Client: The target is a GIY-YIG nuclease family protein from Eggerthellaceae, possibly one domain of it: MDKSRRSQLKREALSFKPRMGVVRFLCKETGERFLVAAPNVEARVNRVRLQVETGTMRNKRFEELWRRCGEEGFEVSVAEELEYADGVEDYTDELDILLQICLERDGGAQRL

The starting nanobody, numbered sequentially along its chain, is: EVQLVESGGGLVQAGGSLRLSCVASGITLGSSVLAWYRQPPGNERDWVATILPIGKVKADSVKGRFTVSRDNAKNTLYLQMNSLEPEDTATYYCWDRNDKIWGQGTLVTVSS

Co-folded model of the target and the binder:
């Protein structure tokens, strides 16, 4: 196995770690912002879509806006990203702290 | 009594680097949520970075240029600032979220 292939495999392994952090859903029409922390931001966005589709979304204001404006009516972004640390598998407490920090910095935002 | 003392500020040319230190007393740094903030002349305090007991949060405004770290043996929080720009000129503050204590600040001036 040559060095170029070995380097590629290492890069691919690093790219398998999902982005982790706080996702922000901004309704473009109203300016309302909804935040949620997740260990996998892409998976959480997919779950949000499913929750609205199946009627299981707990934040009813968000559900109303999503149904009315559609996904294209929202700006979905990562408000803050949490970096991985060596030897850590559970970031629940850190993600909760990060979400609280994001909510404090954006006084009009609410939890999703 | 909890005290935070920042140091390492000064005058630096654009493109240069500085390492700021925040020495803590009265707390065990490894269990604290600590942050760096900065206040540019004539402006409000802006968040720069936060370090958690496990993990750390990237600051969007300084991503790729600043790194936060801690040395628990020295009870010291660090901010490594690279590729400095004139807009990084500010007084930099250490913040202990747990005890809600600010340091006195250290001035960083970046000249063109």

Where is the site?

Consultant: It spans the target's helical face from Asp93 to Arg105 and the strand and loop from Ala79 to Glu83, mixing acidic and hydrophobic side chains. All structures and effects here are predictions, with no binding measurements behind them.

Client: The first step puts p.Ser31Gly in the binder's CDR1 and p.Ile54Leu in CDR2. The start has no reliable placement, so no old contacts. Does the pair favour or disfavour binding?

Consultant: It favours predicted binding and becomes the running best. Leu54 rests against target Val88 and Glu94, hydrogen-bonding to the latter through its backbone. Gly31 makes no lasting contact. Leucine may seat CDR2 better, though glycine could help indirectly.

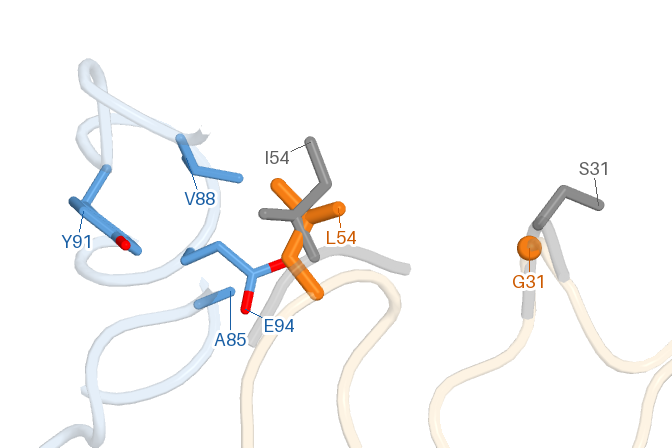
p.Ile54Leu and p.Ser31Gly near target Val88 and Glu94, with old side chains gray, new ones orange and target residues blue. The close-ups each come from a single predicted structure, whose polar contacts are dashed; the text goes by what most predictions agree on, which may be fewer bonds.

Client: Binder Leu52 lies against target Glu94 and Ile97, and Pro53 grazes Glu94. In CDR3, Arg97 hydrogen-bonds to target Gln100, contacts Ile101 and salt-bridges Glu104. Do p.Leu52Glu, p.Pro53Phe and p.Arg97Tyr leave binding intact?

Consultant: No, they severely impair predicted binding, leaving no dependable pose. Adding an acid beside Glu94 and removing Glu104's positive partner could both hurt.

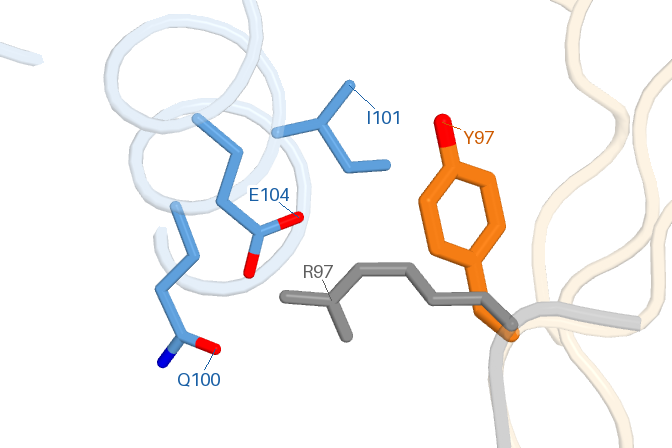
p.Arg97Tyr overlaid on the earlier pose, by target Gln100, Ile101 and Glu104.

Client: Your verdict on p.Val33Ile, p.Leu52Ile and p.Gly55Ser? Binder Val33 and Leu52 both touch target Ile97, and Gly55's backbone hydrogen-bonds to Glu94.

Consultant: A major predicted hindrance, with the placement now uncertain. The changes look mild, but CDR2 may depend on leucine's shape or glycine's backbone freedom.

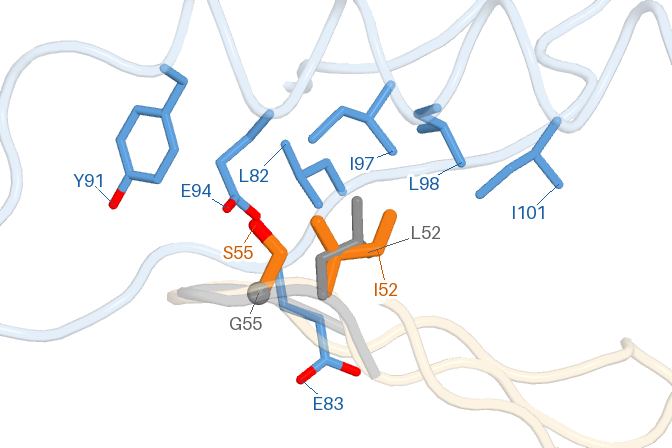
p.Leu52Ile and p.Gly55Ser overlaid on the earlier pose, near target Glu94 and Ile97.

Client: Does binding rise after p.Thr50Asn, p.Leu54Phe and p.Arg97Ala? Binder Thr50 brushes target Ile101, Leu54 meets Val88 and Glu94, and Arg97 pairs with Glu104.

Consultant: No, predicted binding falls steeply, and no clear pose emerges. Alanine cannot supply arginine's polar bonds, a plausible part of the cause.

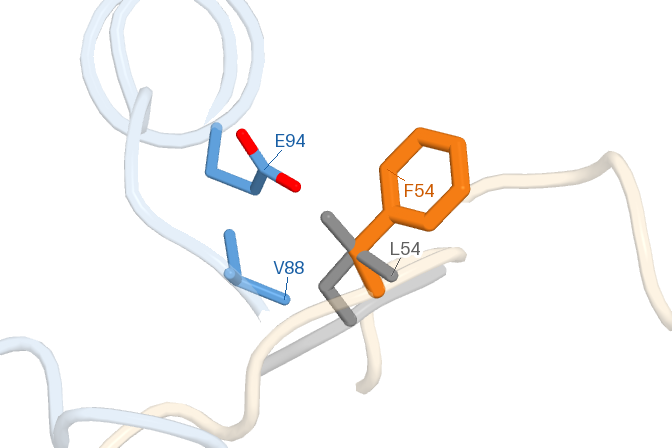
p.Leu54Phe beside target Val88 and Glu94.

Client: Binder Leu52 covers target Ile97, and Arg97 reaches Gln100 and Glu104. Does a p.Leu52Asn, p.Arg97Phe variant bind more tightly than the running best?

Consultant: No, far less tightly in the prediction, and without a settled position. Swapping the hydrophobic and polar roles probably mismatches both patches.

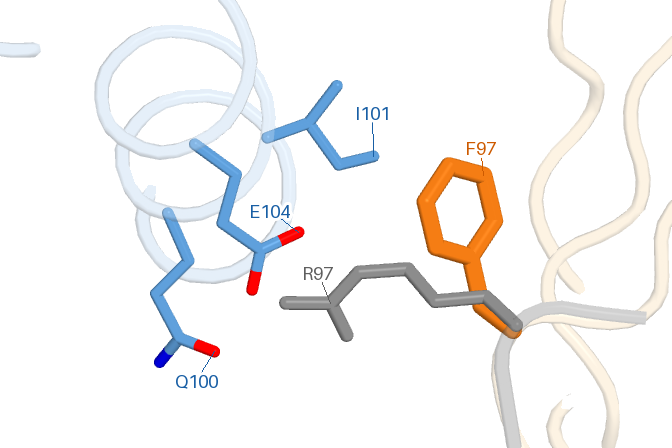
p.Arg97Phe overlaid on the earlier pose, by target Gln100, Ile101 and Glu104.

Client: Comment on p.Leu54Phe, p.Gly55Asp and p.Lys56Glu. Binder Leu54 and Gly55 bond to target Glu94 through their backbones, and Lys56 leans on Glu83.

Consultant: They strongly disfavour predicted binding, and the docking becomes unreliable. Two new acids facing a glutamate-rich surface suggest repulsion.

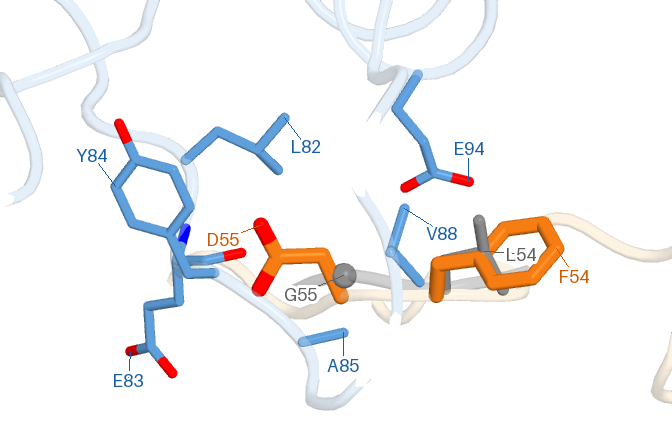
p.Leu54Phe and p.Gly55Asp overlaid on the earlier pose, near target Glu83, Val88 and Glu94.

Client: Do p.Pro53Asn and p.Gly55Asn leave binding intact? Both old residues meet target Glu94, proline lightly and glycine by a hydrogen bond.

Consultant: No, predicted binding is badly impaired, with no trustworthy pose. Proline's rigidity and glycine's flexibility may together shape this loop.

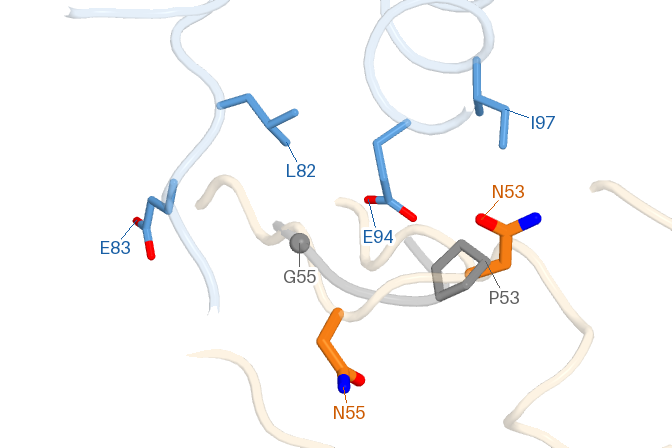
p.Gly55Asn and p.Pro53Asn overlaid on the earlier pose, near target Glu83 and Glu94.

Client: Are p.Gly55Leu and p.Val57Thr a help or a hindrance? Binder Gly55 bonds to target Glu94, while Val57 nestles against Leu82 and Leu98.

Consultant: A predicted hindrance, and the placement is unresolved. Leucine may crowd the loop, though threonine's share cannot be separated.

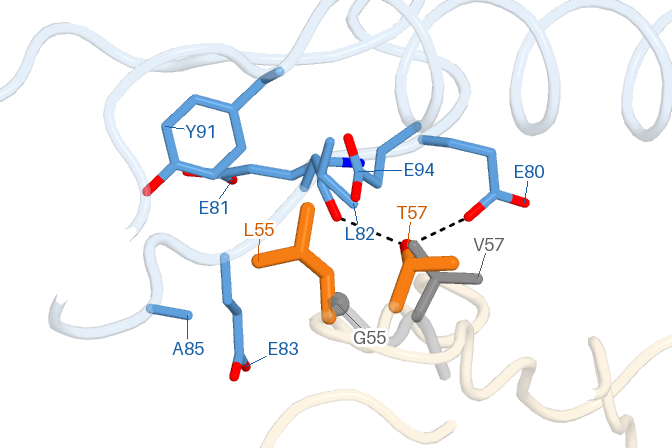
p.Gly55Leu and p.Val57Thr near target Leu82 and Glu94.

Client: Determine whether binding rises after p.Pro53Arg and p.Gly55His, again replacing the pair beside target Glu94.

Consultant: No, it is predicted to fall, with no firm pose. Positive charge near an acid apparently isn't enough, perhaps because the loop changes shape.

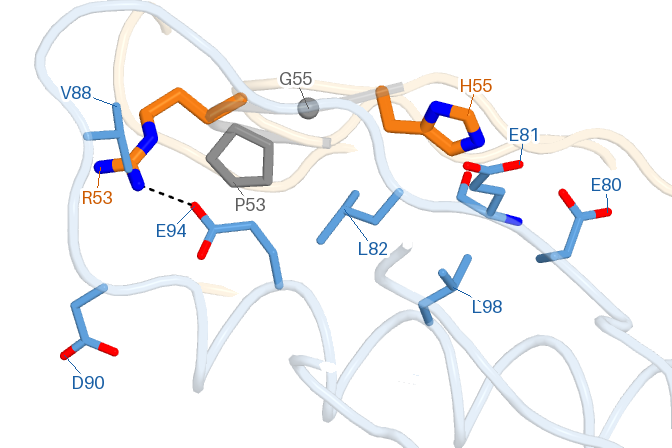
p.Gly55His and p.Pro53Arg near target Asp90 and Glu94.

Client: Binder Leu54 contacts target Val88 and Glu94, Lys58 skims Glu80 and Glu83, and Arg97 pairs with Glu104. Is binding tighter with p.Leu54Ile, p.Lys58His and p.Arg97Thr?

Consultant: No, it is modelled as much weaker, without a credible pose. Restoring the starting isoleucine and giving up two positive charges could each contribute.

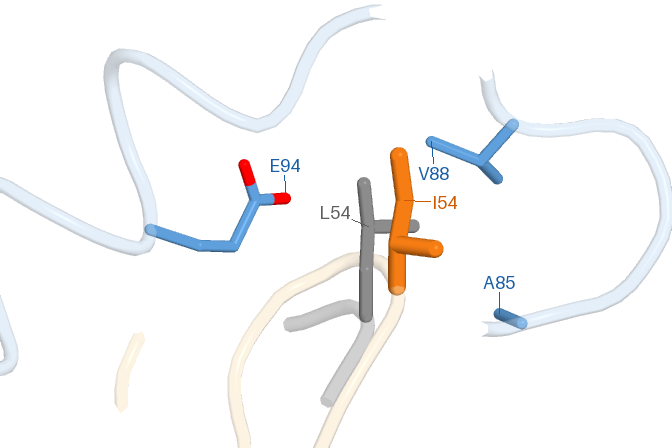
p.Leu54Ile near target Ala85, Val88 and Glu94.

Client: Do p.Val33Ile, p.Val57Ser and p.Lys58Arg favour binding? Binder Val33 touches target Ile97, Val57 meets Leu82 and Leu98, and Lys58 skims Glu80 and Glu83.

Consultant: They strongly favour predicted binding, giving a new running best. Ile33 keeps the Ile97 contact, Ser57 hydrogen-bonds to Glu80, and Arg58 salt-bridges Glu83. Binder Lys63 also pairs with Glu81, though it nears the target's like-charged Arg19. Better polar matching along the acidic stretch probably helps. Ile33's presence suggests the trouble in step three lay in CDR2.

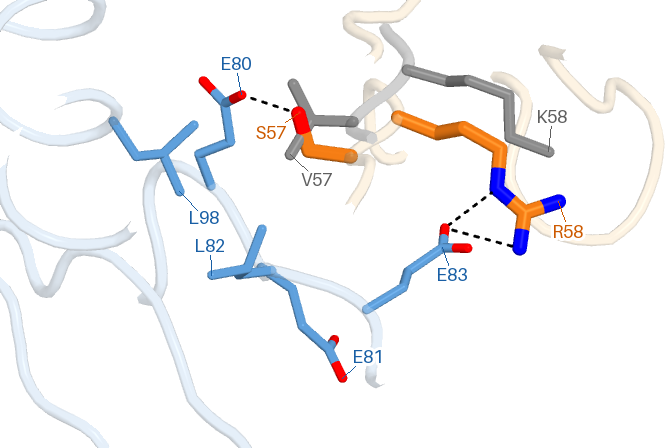
p.Val57Ser and p.Lys58Arg beside target Glu80 and Glu83.

Client: Do p.Ile33Leu, p.Leu54Ile and p.Lys56Arg leave binding intact? Binder Ile33 touches target Ile97, Leu54 meets Val88 and Glu94, and Lys56 bonds backbone to backbone with Glu83.

Consultant: No, the predicted damage is large, and the pose becomes doubtful. Charge and hydrophobicity are preserved, so shape may be responsible.

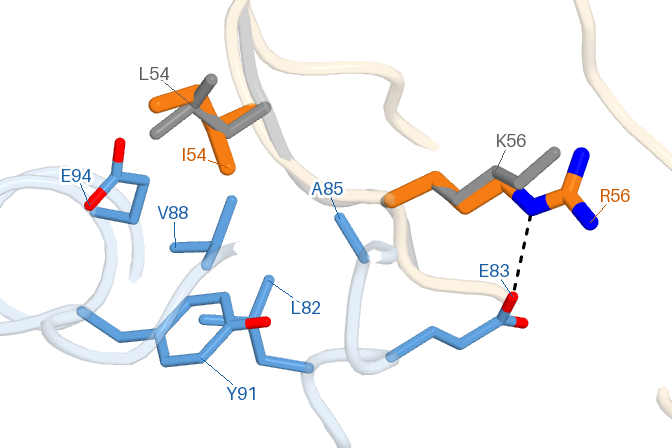
p.Leu54Ile and p.Lys56Arg near target Glu83, Val88 and Glu94.

Client: Your verdict on p.Ile33Leu, p.Thr50Val and p.Pro53Arg? Binder Ile33 contacts target Ile97, Thr50 brushes Glu80, Ile101 and Arg105, and Pro53 grazes Glu94.

Consultant: A serious predicted hindrance, with no reliable docking. Leu33 and Arg53 each appear in an earlier setback, but the contacts identify no culprit.

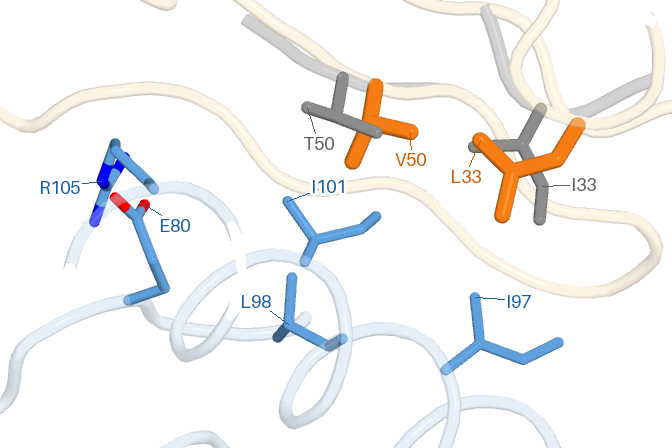
p.Ile33Leu and p.Thr50Val near target Ile97, Ile101 and Arg105.

Client: Does binding rise after p.Leu52Asn, p.Arg58His and p.Arg97Gly? Binder Leu52 covers target Ile97, and the arginines pair with Glu83 and Glu104 respectively.

Consultant: No, predicted binding drops sharply, and the placement is unclear. Hydrophobic contact and both arginine salt bridges are probably sacrificed together.

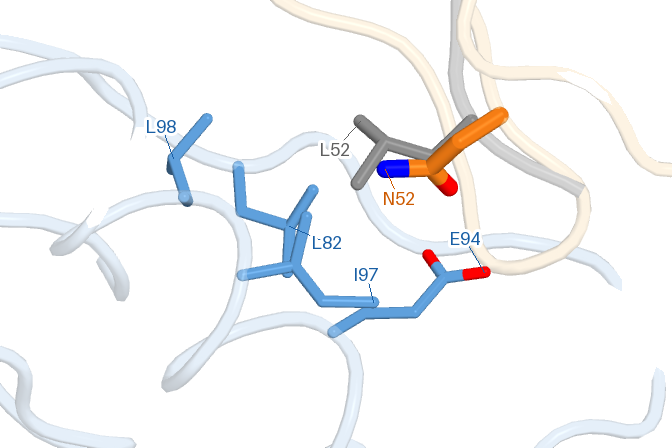
p.Leu52Asn overlaid on the earlier pose, near target Glu94 and Ile97.

Client: Binder Ser32 has no lasting contact, Leu54 meets target Val88 and Glu94, and Ser57 bonds to Glu80. Is binding tighter with p.Ser32Gln, p.Leu54Asn and p.Ser57Leu?

Consultant: Yes, tighter in the prediction, so this becomes the running best. The pose shifts: Leu57 settles against target Glu94, Ile97 and Leu98, Asn54 only grazes Glu94, and Gln32 makes no steady contact. Binder Trp47 trades Arg105 for Leu98 and Ile101, and Leu52 gains Asp93. Fuller coverage of the hydrophobic helix face may outweigh the backbone bonds lost at Gly55 and Lys56.

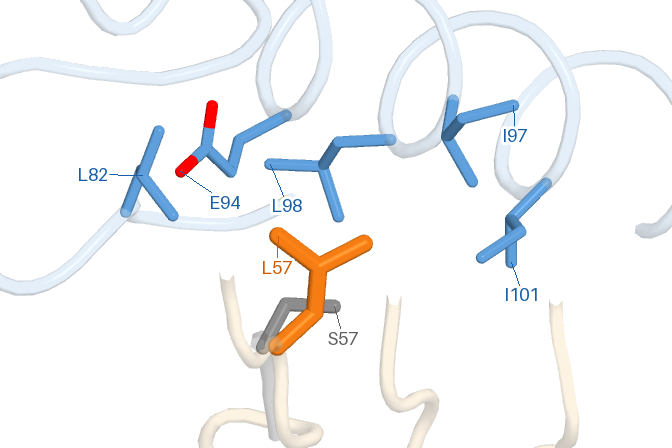
p.Ser57Leu, with the old binder overlaid on the new pose, by target Glu94, Ile97 and Leu98.

Client: Comment on p.Leu29Ile, p.Arg97Tyr and p.Asp99Asn. Of these binder residues, only Arg97 holds the target steadily, at Gln100 and Glu104.

Consultant: They heavily disfavour predicted binding, leaving no convincing pose. Losing the salt bridge is the likeliest cause, though the others could alter loop shape.

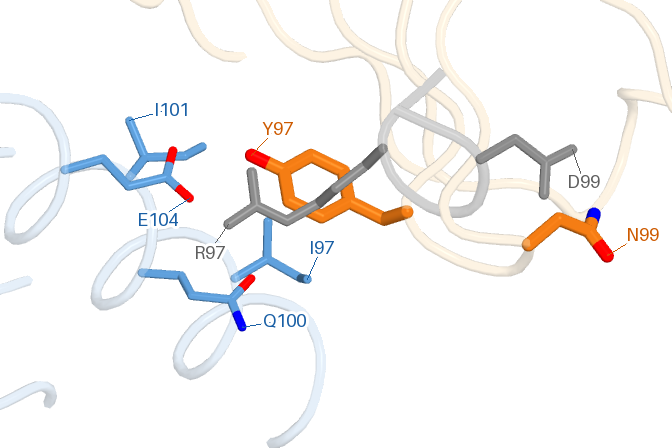
p.Arg97Tyr and p.Asp99Asn near target Gln100 and Glu104.

Client: Do p.Gly55Ala and p.Arg97Tyr leave binding intact? Binder Gly55 now just brushes target Glu94, while Arg97 bonds to Gln100 and Glu104.

Consultant: No, they greatly impair predicted binding. Ala55 presses against Glu94, but Tyr97 merely skims Ile101. Binder Leu52, Leu57 and Arg58 lose close contact with Asp93, Leu98 and Glu83 respectively. Without arginine's anchor, the interface may loosen.

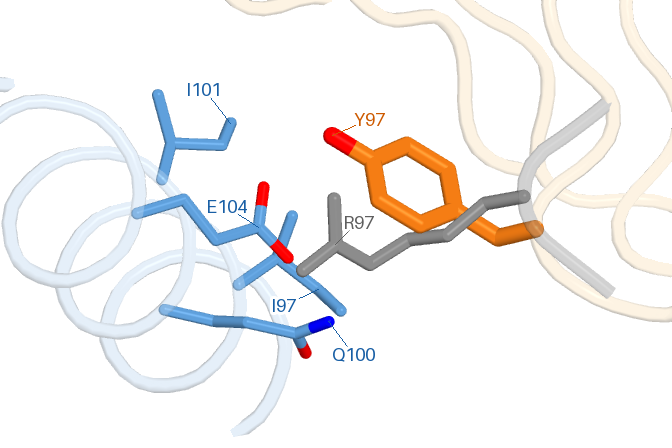
p.Arg97Tyr near target Gln100, Ile101 and Glu104.

Client: Help or hindrance: p.Leu52Gln and p.Arg97Thr? Binder Leu52 spans target Asp93, Glu94 and Ile97, and Arg97 holds Gln100 and Glu104.

Consultant: A large predicted hindrance, with no assured placement. Glutamine probably covers Ile97 poorly, and threonine lacks arginine's reach and charge.

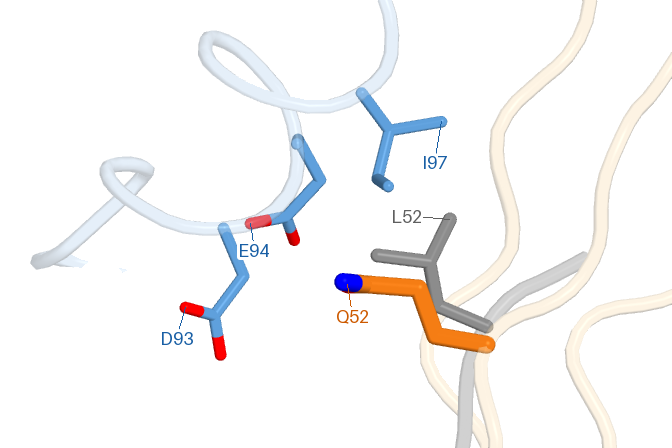
p.Leu52Gln overlaid on the earlier pose, by target Asp93, Glu94 and Ile97.

Client: Does binding rise after p.Asn54Lys, p.Arg58Tyr and p.Arg97Gln? Binder Asn54 grazes target Glu94, and the arginines pair with Glu83 and Glu104.

Consultant: No, predicted binding falls a long way. Lys54 only brushes target Glu94, Tyr58 Glu80, and Gln97 Ile97 and Gln100. Binder Lys63 gains a bond to Glu81's backbone, but Ile33 loses Ile97 and Leu52 loses Asp93. Neutral replacements apparently cannot make up for the salt bridges.

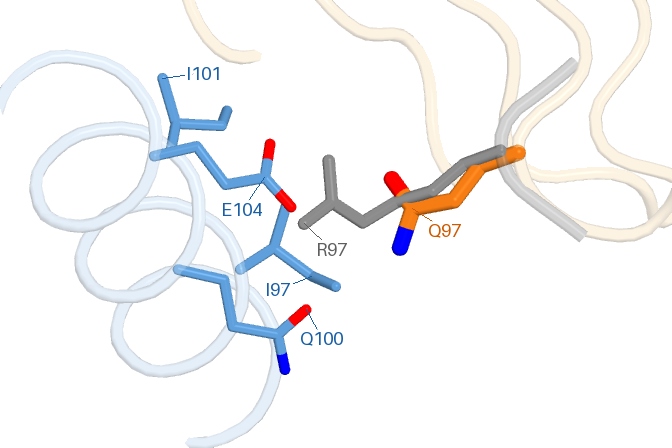
p.Arg97Gln near target Ile97, Gln100 and Glu104.

Client: Which design is best overall?

Consultant: The one from step fifteen, with a confidently modelled interface and far better predicted binding than the start. It carries p.Ser31Gly, p.Ser32Gln, p.Val33Ile, p.Ile54Asn, p.Val57Leu and p.Lys58Arg: EVQLVESGGGLVQAGGSLRLSCVASGITLGGQILAWYRQPPGNERDWVATILPNGKLRADSVKGRFTVSRDNAKNTLYLQMNSLEPEDTATYYCWDRNDKIWGQGTLVTVSS

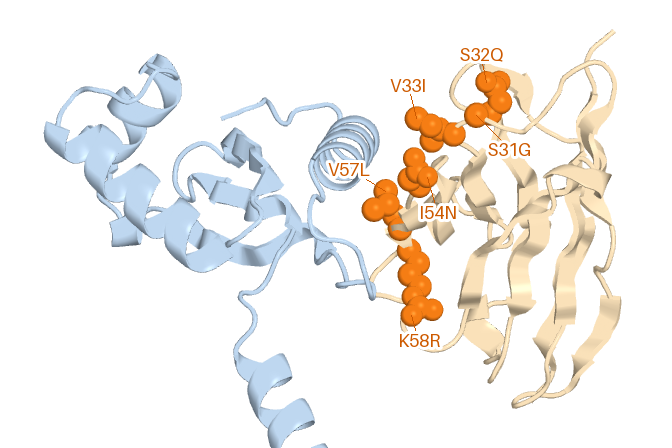
The final complex, target pale blue and binder pale orange, with side chains that differ from the start as orange spheres.

Client: So what does this target want?

Consultant: The predictions favour a hydrophobic centre flanked by positive charges. Binder Ile33, Leu52, Leu57 and framework Trp47 cover target Ile97, Leu98 and Ile101. Arg58 pairs with Glu83, and Arg97 with Glu104 while hydrogen-bonding to Gln100. Framework Asp60 bonds to Glu80 and Glu81 despite sharing their charge, and Lys63 rests against Glu83.

Positions 54 and 57 accept either polar or hydrophobic residues, depending on the pose and accompanying changes. The predictions argue against adding acids to CDR2, or replacing Leu52, Pro53, Gly55 or either arginine. Every step combines mutations, however, so each single-position preference remains an inference.